Engineer: What surface does the binder cover on molybdopterin-guanine dinucleotide biosynthesis protein A from Thalassotalea?

Analyst: One face of a helix, with neighbouring strands and loops. All structures and outcomes here are inferred from predictions, not measured.

Engineer: The target sequence is MRRRKPKIYGVILAGGPSSLMGEDKALLRLGDETLLDRNTRLLESLGVKEVLVCRNEEGCLHDIYENAGPMAGIHSALMKTKSAKVANTLLVMPIDMPFLDKRIMEDLLSFGNAMRCAVTYSNYQLPLYLPNSAENREFAKVVALSKEDRSIKRYLNIINSTQVNSTELDKLLSMNDKKDWQRALLSLNT

The 63-residue minibinder starts as MKKKKKNLSKEEIEEIHEEFRFYAPLYEEFEDMPESDMSPEELKEAKEVTKKFYELIELLVSQ

A model of the two together, with the target as the first chain:
């Protein structure tokens, strides 16, 4: 008997220090939309059940554990989408990868749905396919409350995530400075 | 240590991804069908597609 398909929730990690050139990355604009709007539309195009924006702002998902970095956002999203009846899964993306597209995200969904475990691309912690199991919730809490290492990388090691190779990893380039922003503008305005 | 896994070239990885993208929608189509609604021929095809789809994923999984 084939497994039921998991219900997928999109999650945008848009909290914490995310400024670029003195501005909040989520509110930077490419054409007529902000990066936040762009990422939301990408997730919607994948047919996710709902898009959760992890950000300390009205209408967004607030962290249960304050000042605990991106793992606090992931933990709060897991708690928000917890279900005893249906297998739920998060598809997590950061705000600062403007080159992510539908194809590379669909590939990640296909890998995750097939393997039913946490999946990333090789050498990246995001985007992340994350099954909402009791174990994954427990370890997200443990890492978010850690005094030493609250990183997504540590979390993925603890839950034994699977990494998949790709030739399209230039789509996972993040914006870290003005040069990166200018590259995104040139590449994405067409 | 992943002893049996070869280092695949960029070209080999891209070829596997192209094949994966060909099989992925076929796999998902059969995954959406109840097995009780499949003919014997469709069941055979579904098993072959499923096998190939997972073989391609295995080739792409890294250490």
């Amino acid at each position: 008997m084939r497994r039921r398909k998991p219900k997928i929730y999109g999650v945008i990690l848009a909290g914490g220090p995310s400024s670029l050139m003195g501005e909040d990355k989520a509110l930077l604009r490419l054409g007529d939309e902000t990066l936040l709007d762009r990422n939301t539309r990408l997730l919607e195009s994948l047919g996710v059940k709902e898009v959760l924006v992890c950000r300390n702002e009205e209408g967004c998902l607030h962290d249960i554990y304050e000042n605990a970095g991106p793992m606090a956002g992931i933990h709060s999203a897991l708690m928000k989408t917890k279900s005893a009846k249906v297998a739920n899964t998060l598809l997590v993306m950061p705000i600062d990868m403007p080159f992510l597209d539908k194809r590379i995200m669909e590939d990640l969904l296909s890998f995750g749905n097939a393997m039913r475990c946490a999946v990333t691309y090789s050498n990246y912690q995001l985007p992340l396919y994350l099954p909402n199991s009791a174990e994954n919730r427990e370890f997200a809490k443990v890492v978010a409350l850690s005094k030493e290492d609250r990183s997504i990388k540590r979390y993925l090691n603890i839950i034994n995530s699977t990494q998949v190779n790709s030739t399209e990893l230039d789509k996972l380039l993040s914006m870290n400075d003005k040069k990166d922003w200018q590259r995104a503008l040139l590449s994405l305005n067409t | 240590m992943k002893k049996k896994k070869k280092n695949l070239s960029k070209e080999e990885i891209e070829e596997i991804h192209e094949e994966f993208r060909f099989y992925a929608p076929l796999y998902e189509e059969f995954e959406d069908m109840p097995e009780s609604d499949m003919s014997p021929e469709e069941l055979k095809e579904a098993k072959e597609v499923t096998k190939k789809f997972y073989e391609l994923i295995e080739l792409l999984v890294s250490q």

Assuming the binder's K5→P + I13→E variant were built, would it bind better than the start?

Analyst: Probably not; they are predicted to be even. Neither settles into a reliable position on the target, so there are no contacts to compare. The start remains the parent sequence, the best so far, on which each step builds.

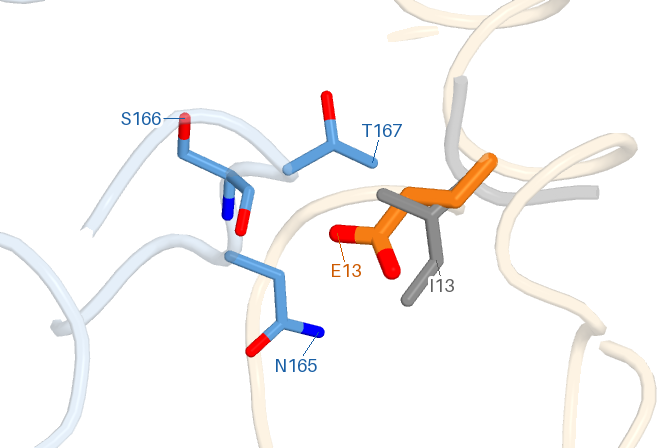
The binder's I13→E near target N165, S166 and T167, with the old side chain gray, the new one orange and target residues blue. Dashes in these pictures mark polar contacts in a single prediction; some don't hold up in repeat predictions, and the text doesn't count them.

Engineer: Does K10→E + H17→Y + F20→W favour binding or disfavour it?

Analyst: It strongly favours predicted binding, and becomes the parent sequence. The binder now docks convincingly through its first helix. E10 meets target T167, and W20 lies against target D107, S110 and F111. Y17 touches target F111, N165 and S166 and hydrogen-bonds to the N165 backbone. Tyrosine plausibly suits a site offering both an aromatic neighbour and a polar partner, though this step cannot apportion credit.

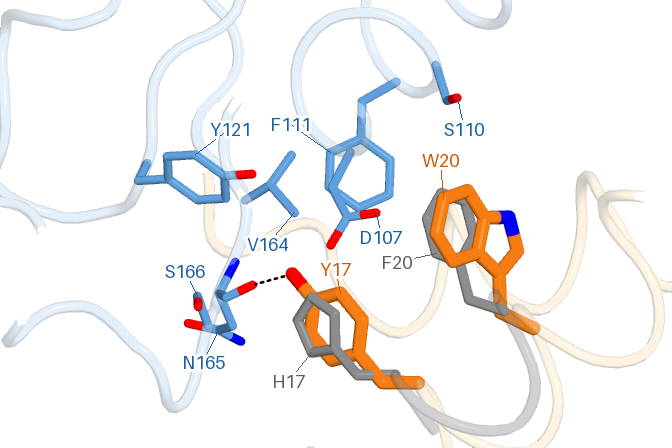
H17→Y and F20→W beside target D107, S110, F111, N165 and S166.

Engineer: Does I13→N + E28→Y strengthen or weaken the complex?

Analyst: It greatly weakens the modelled complex, leaving the docking uncertain, so both changes are dropped. In the parent sequence's first helix, I13 rests on target N165, S166 and T167, and E28 forms a salt bridge with target K5. Asparagine is shorter and a poorer helix former, while tyrosine removes the charge. Either could be responsible.

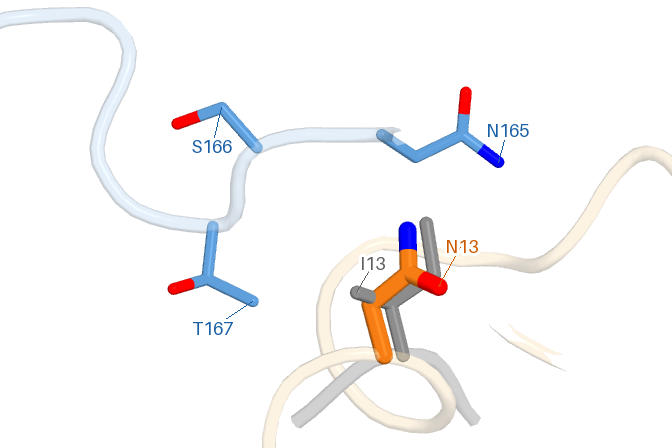
I13→N beside target N165, S166 and T167.

Engineer: Does Y27→F + Y54→D improve binding?

Analyst: No, it is predicted to be roughly neutral and is not kept. Position 27 has no lasting target contact either way. In the second helix, Y54 leans on target A114, whereas aspartate only grazes it, and the binder's F53 loses that contact too. This patch seems to tolerate some loosening.

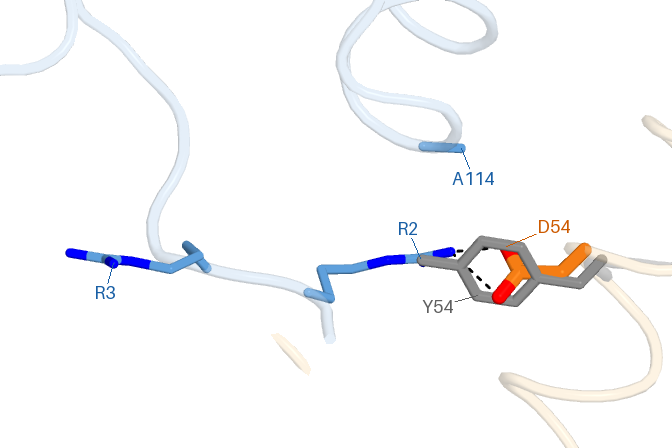
Y54→D near target R2, R3 and A114.

Engineer: Would an S62→P + Q63→P variant beat the parent sequence?

Analyst: Probably not; predicted binding is even, so the parent stands. These tail residues normally form backbone hydrogen bonds with target Q163, and S62 also bonds to target S122. Proline has no backbone NH to donate, and those bonds vanish. P62 instead nestles against target Q163 and N165, and the binder's L60 reaches target V164, which may compensate.

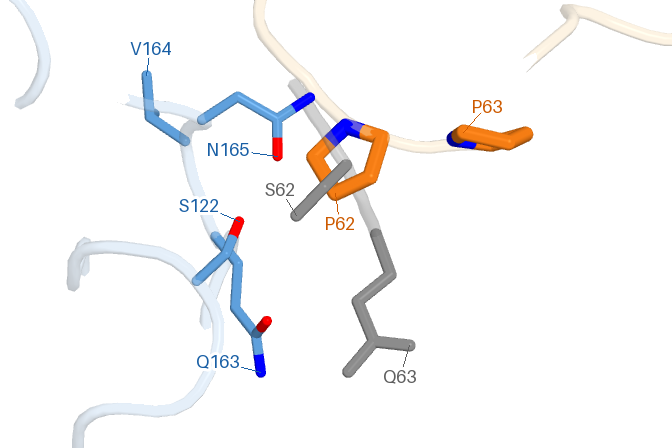
S62→P and Q63→P alongside target S122, Q163, V164 and N165.

Engineer: Is E14→V + L60→F favourable or unfavourable for binding?

Analyst: Very unfavourable in the prediction, with no dependable binding position left, so it is discarded. E14 normally touches target T167. L60, ending the second helix, sits against target F111 and hydrogen-bonds to N165 through its backbone. A bulky ring might crowd that junction, or valine might unsettle the first helix.

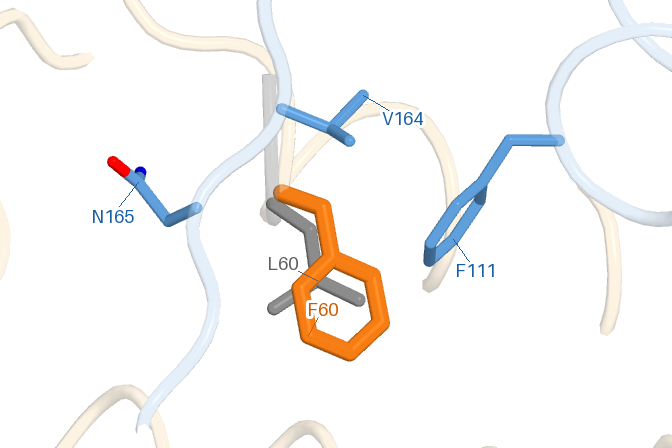
L60→F near target F111, V164 and N165.

Engineer: Is the complex stronger or weaker with P34→V + L60→A + S62→Q?

Analyst: It is expected to be weaker, so the parent sequence stays. Loop position 34 remains off the interface. A60 still meets target F111 and keeps the backbone pairing with N165, while Q62 still bonds to target S122 and Q163. However, the binder's I57 loses F111 and its Y54 loses target A114. Shrinking leucine may loosen the nonpolar packing, but that change is not isolated.

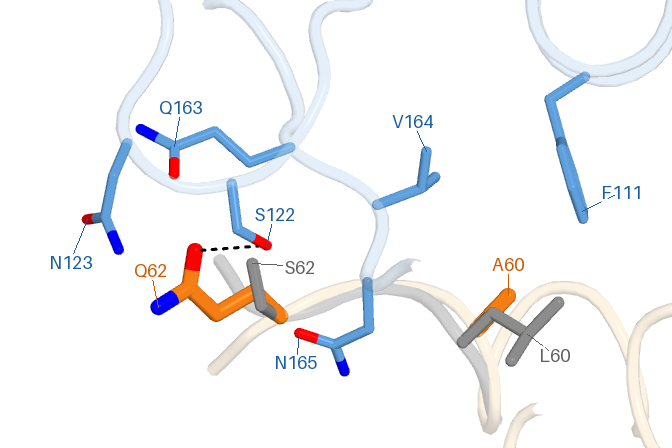
S62→Q and L60→A near target F111, S122, Q163 and N165.

Engineer: Does the binder do better with E10→K + Y54→K?

Analyst: No, predicted binding is about the same, and neither is retained. K10 touches target T167 just as glutamate does, while K54 only brushes target A114. Charge seems unimportant at either position, which suggests that the earlier leap owes little to E10.

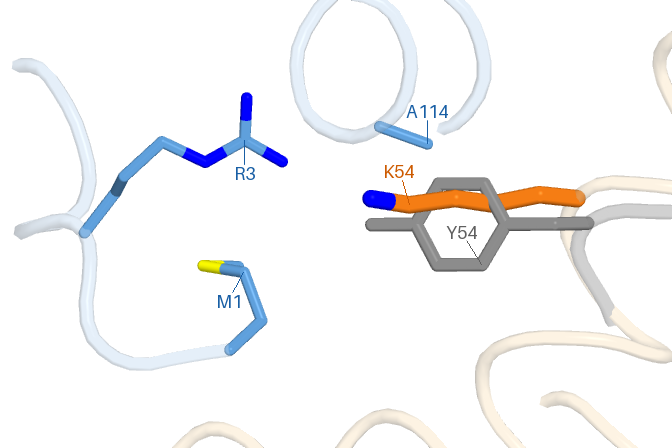
Y54→K near target M1, R3 and A114.

Engineer: If E10→M + I57→V were built, would it outperform the parent sequence?

Analyst: Probably not; it is predicted to fall short and is set aside. M10 keeps the contact with target T167. V57, in the second helix, still meets target F111 and M115, and the binder's D32 even gains a salt bridge to target K5. The contacts don't explain the loss, though valine, one carbon smaller, may fill that greasy patch less well.

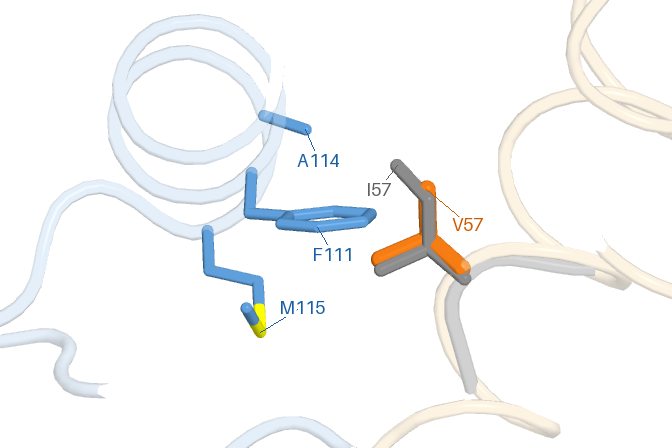
I57→V beside target F111, A114 and M115.

Engineer: Which way does E12→Q + V61→Q + Q63→P push binding?

Analyst: It disfavours modelled binding and is not carried forward. Position 12 makes no persistent target contact, and P63 gives up target Q163, a loss tolerated earlier. V61 in the tail lies against target M115 and T162; glutamine keeps M115 and hydrogen-bonds to T162. A polar side chain beside methionine is a plausible culprit, despite the new bond.

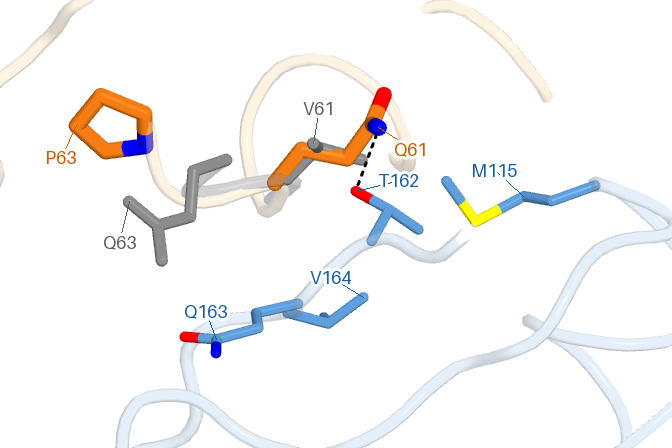
V61→Q and Q63→P near target M115, T162, Q163 and V164.

Engineer: Does P34→D + Y54→F strengthen the complex or weaken it?

Analyst: It strengthens the predicted complex and becomes the parent sequence. F54 keeps tyrosine's contact with target A114, and a ring without a hydroxyl may suit that methyl group. D34 stays off the target, but nearby the binder's D32 gains a salt bridge with target K5, and its E35 bonds to the backbone of target M1. Replacing proline may let the loop adjust, so either change could contribute.

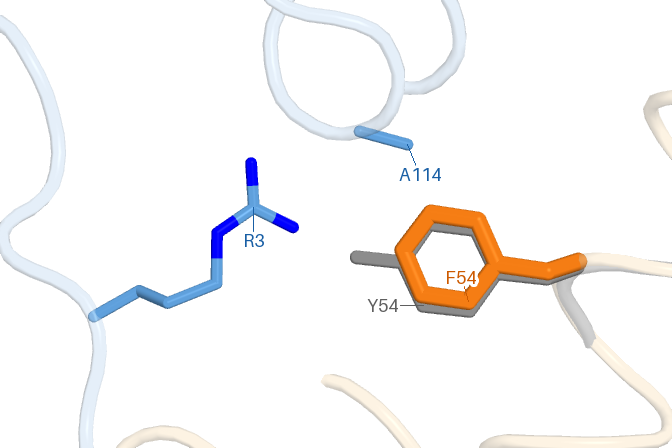
Y54→F near target R3 and A114.

Engineer: Does W20→F + E31→Q improve binding?

Analyst: Yes, by prediction, and both pass into the parent sequence. F20 covers the same target D107, S110 and F111 as tryptophan, while position 31 only skims the target before and after. The binder's Y17 now reaches target D107, Y27 reaches target A114, and E28 hydrogen-bonds to target S110. The smaller ring may let the first helix settle differently. Since this restores the starting F20, Y17 looks like the main source of the early gain.

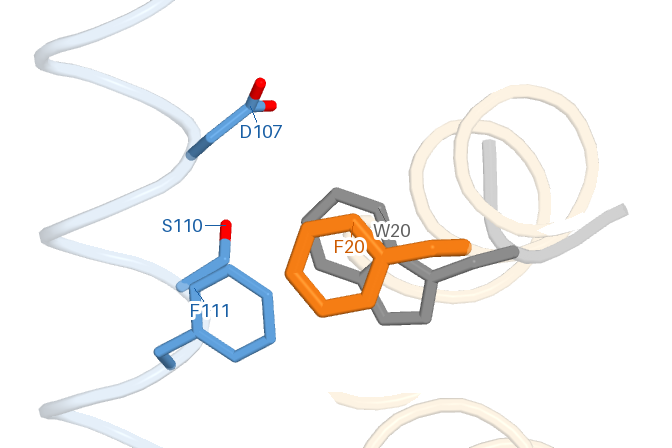
W20→F against target D107, S110 and F111.

Engineer: Would an E18→V + F20→K + S62→P variant bind better than the parent sequence?

Analyst: Probably not; it is expected to fall far short, with no trustworthy docking, and is dropped. E18 has no stable target contact, and P62 was tolerated earlier. That points to lysine, which puts a flexible, charged chain where a ring covered target F111, although valine could also disturb the helix.

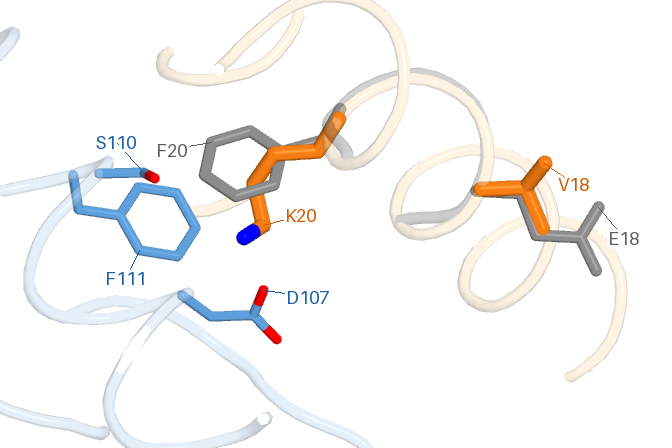
F20→K and E18→V, laid onto the earlier design's pose, with target D107, S110 and F111.

Engineer: Does I13→R + E42→Q favour or disfavour binding?

Analyst: Neither, the prediction suggests, so nothing is kept. Arginine retains isoleucine's contact with target T167 and adds N165, perhaps because its long stem can stand in for a nonpolar side chain. Position 42, in the second helix, stays clear of the target.

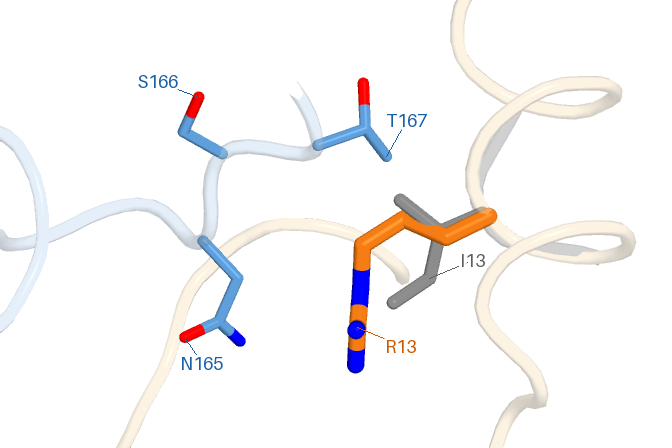
I13→R beside target N165, S166 and T167.

Engineer: Does I13→R + S36→E make the complex stronger or weaker?

Analyst: Neither, as modelled, and the parent sequence holds. R13 again touches target N165 and T167, while loop position 36 engages nothing on the target. Arginine thus looks acceptable here, but its extra contact brings no evident benefit.

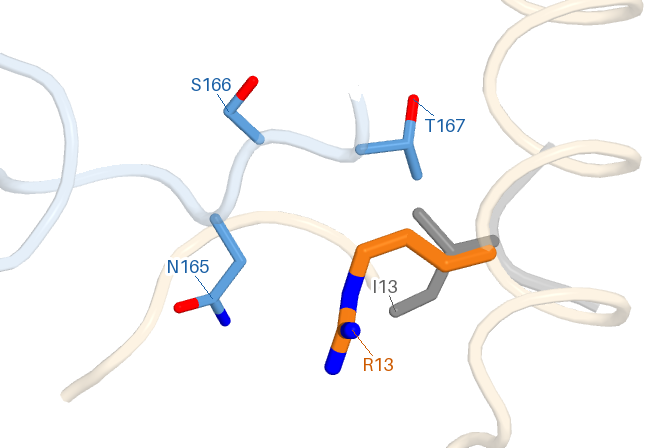
I13→R, from the variant with S36→E, near target N165, S166 and T167.

Engineer: Does E10→A + E14→R + F54→V improve binding?

Analyst: No, it makes predicted binding worse and is not adopted. A10 hardly reaches target T167, R14 leaves it, and V54 loses target A114. Contacts thin in both helices together, so no single change can be blamed.

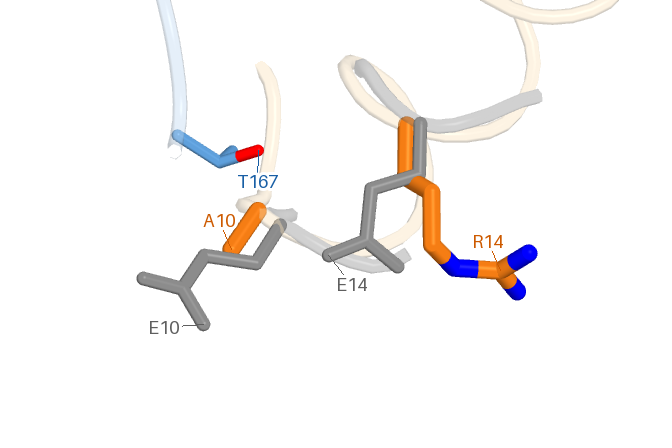
E14→R and E10→A near target T167.

Engineer: Which design comes out best overall?

Analyst: The one from the W20→F + E31→Q step, predicted to bind far better than the start. It carries K10→E + H17→Y + E31→Q + P34→D + Y54→F.

Its sequence is MKKKKKNLSEEEIEEIYEEFRFYAPLYEEFQDMDESDMSPEELKEAKEVTKKFFELIELLVSQ

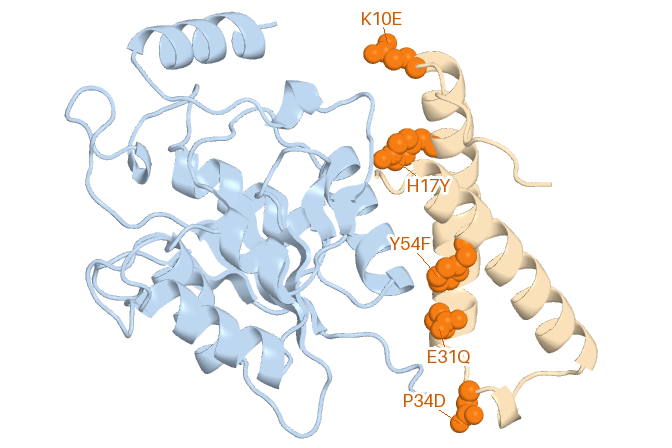
The final complex, with the target pale blue, the binder pale orange and side chains that differ from the start as orange spheres.

Engineer: So what does this target want from a binder?

Analyst: The predictions favour surrounding target F111 with aromatic and nonpolar side chains: tyrosine at binder position 17, which also bonds to the target's N165 backbone, phenylalanine at 20, isoleucine at 57 and leucine at 60. Binder F53, F54 and V61 extend that cover over target A114 and M115. Around the edge, binder R21 forms salt bridges with target D107 and E168, E28 bonds to target S110, and positions 10, 13 and 14 rest on target T167, with 10 and 13 accepting long charged side chains. The tail's hydrogen bonds appear replaceable.

The predictions argue against lysine at 20, shrinking 57, resizing 60 and making 61 polar. They also caution against asparagine at 13, replacing E14 and tyrosine at 28. Each warning comes from changes made in combination, so each remains an inference.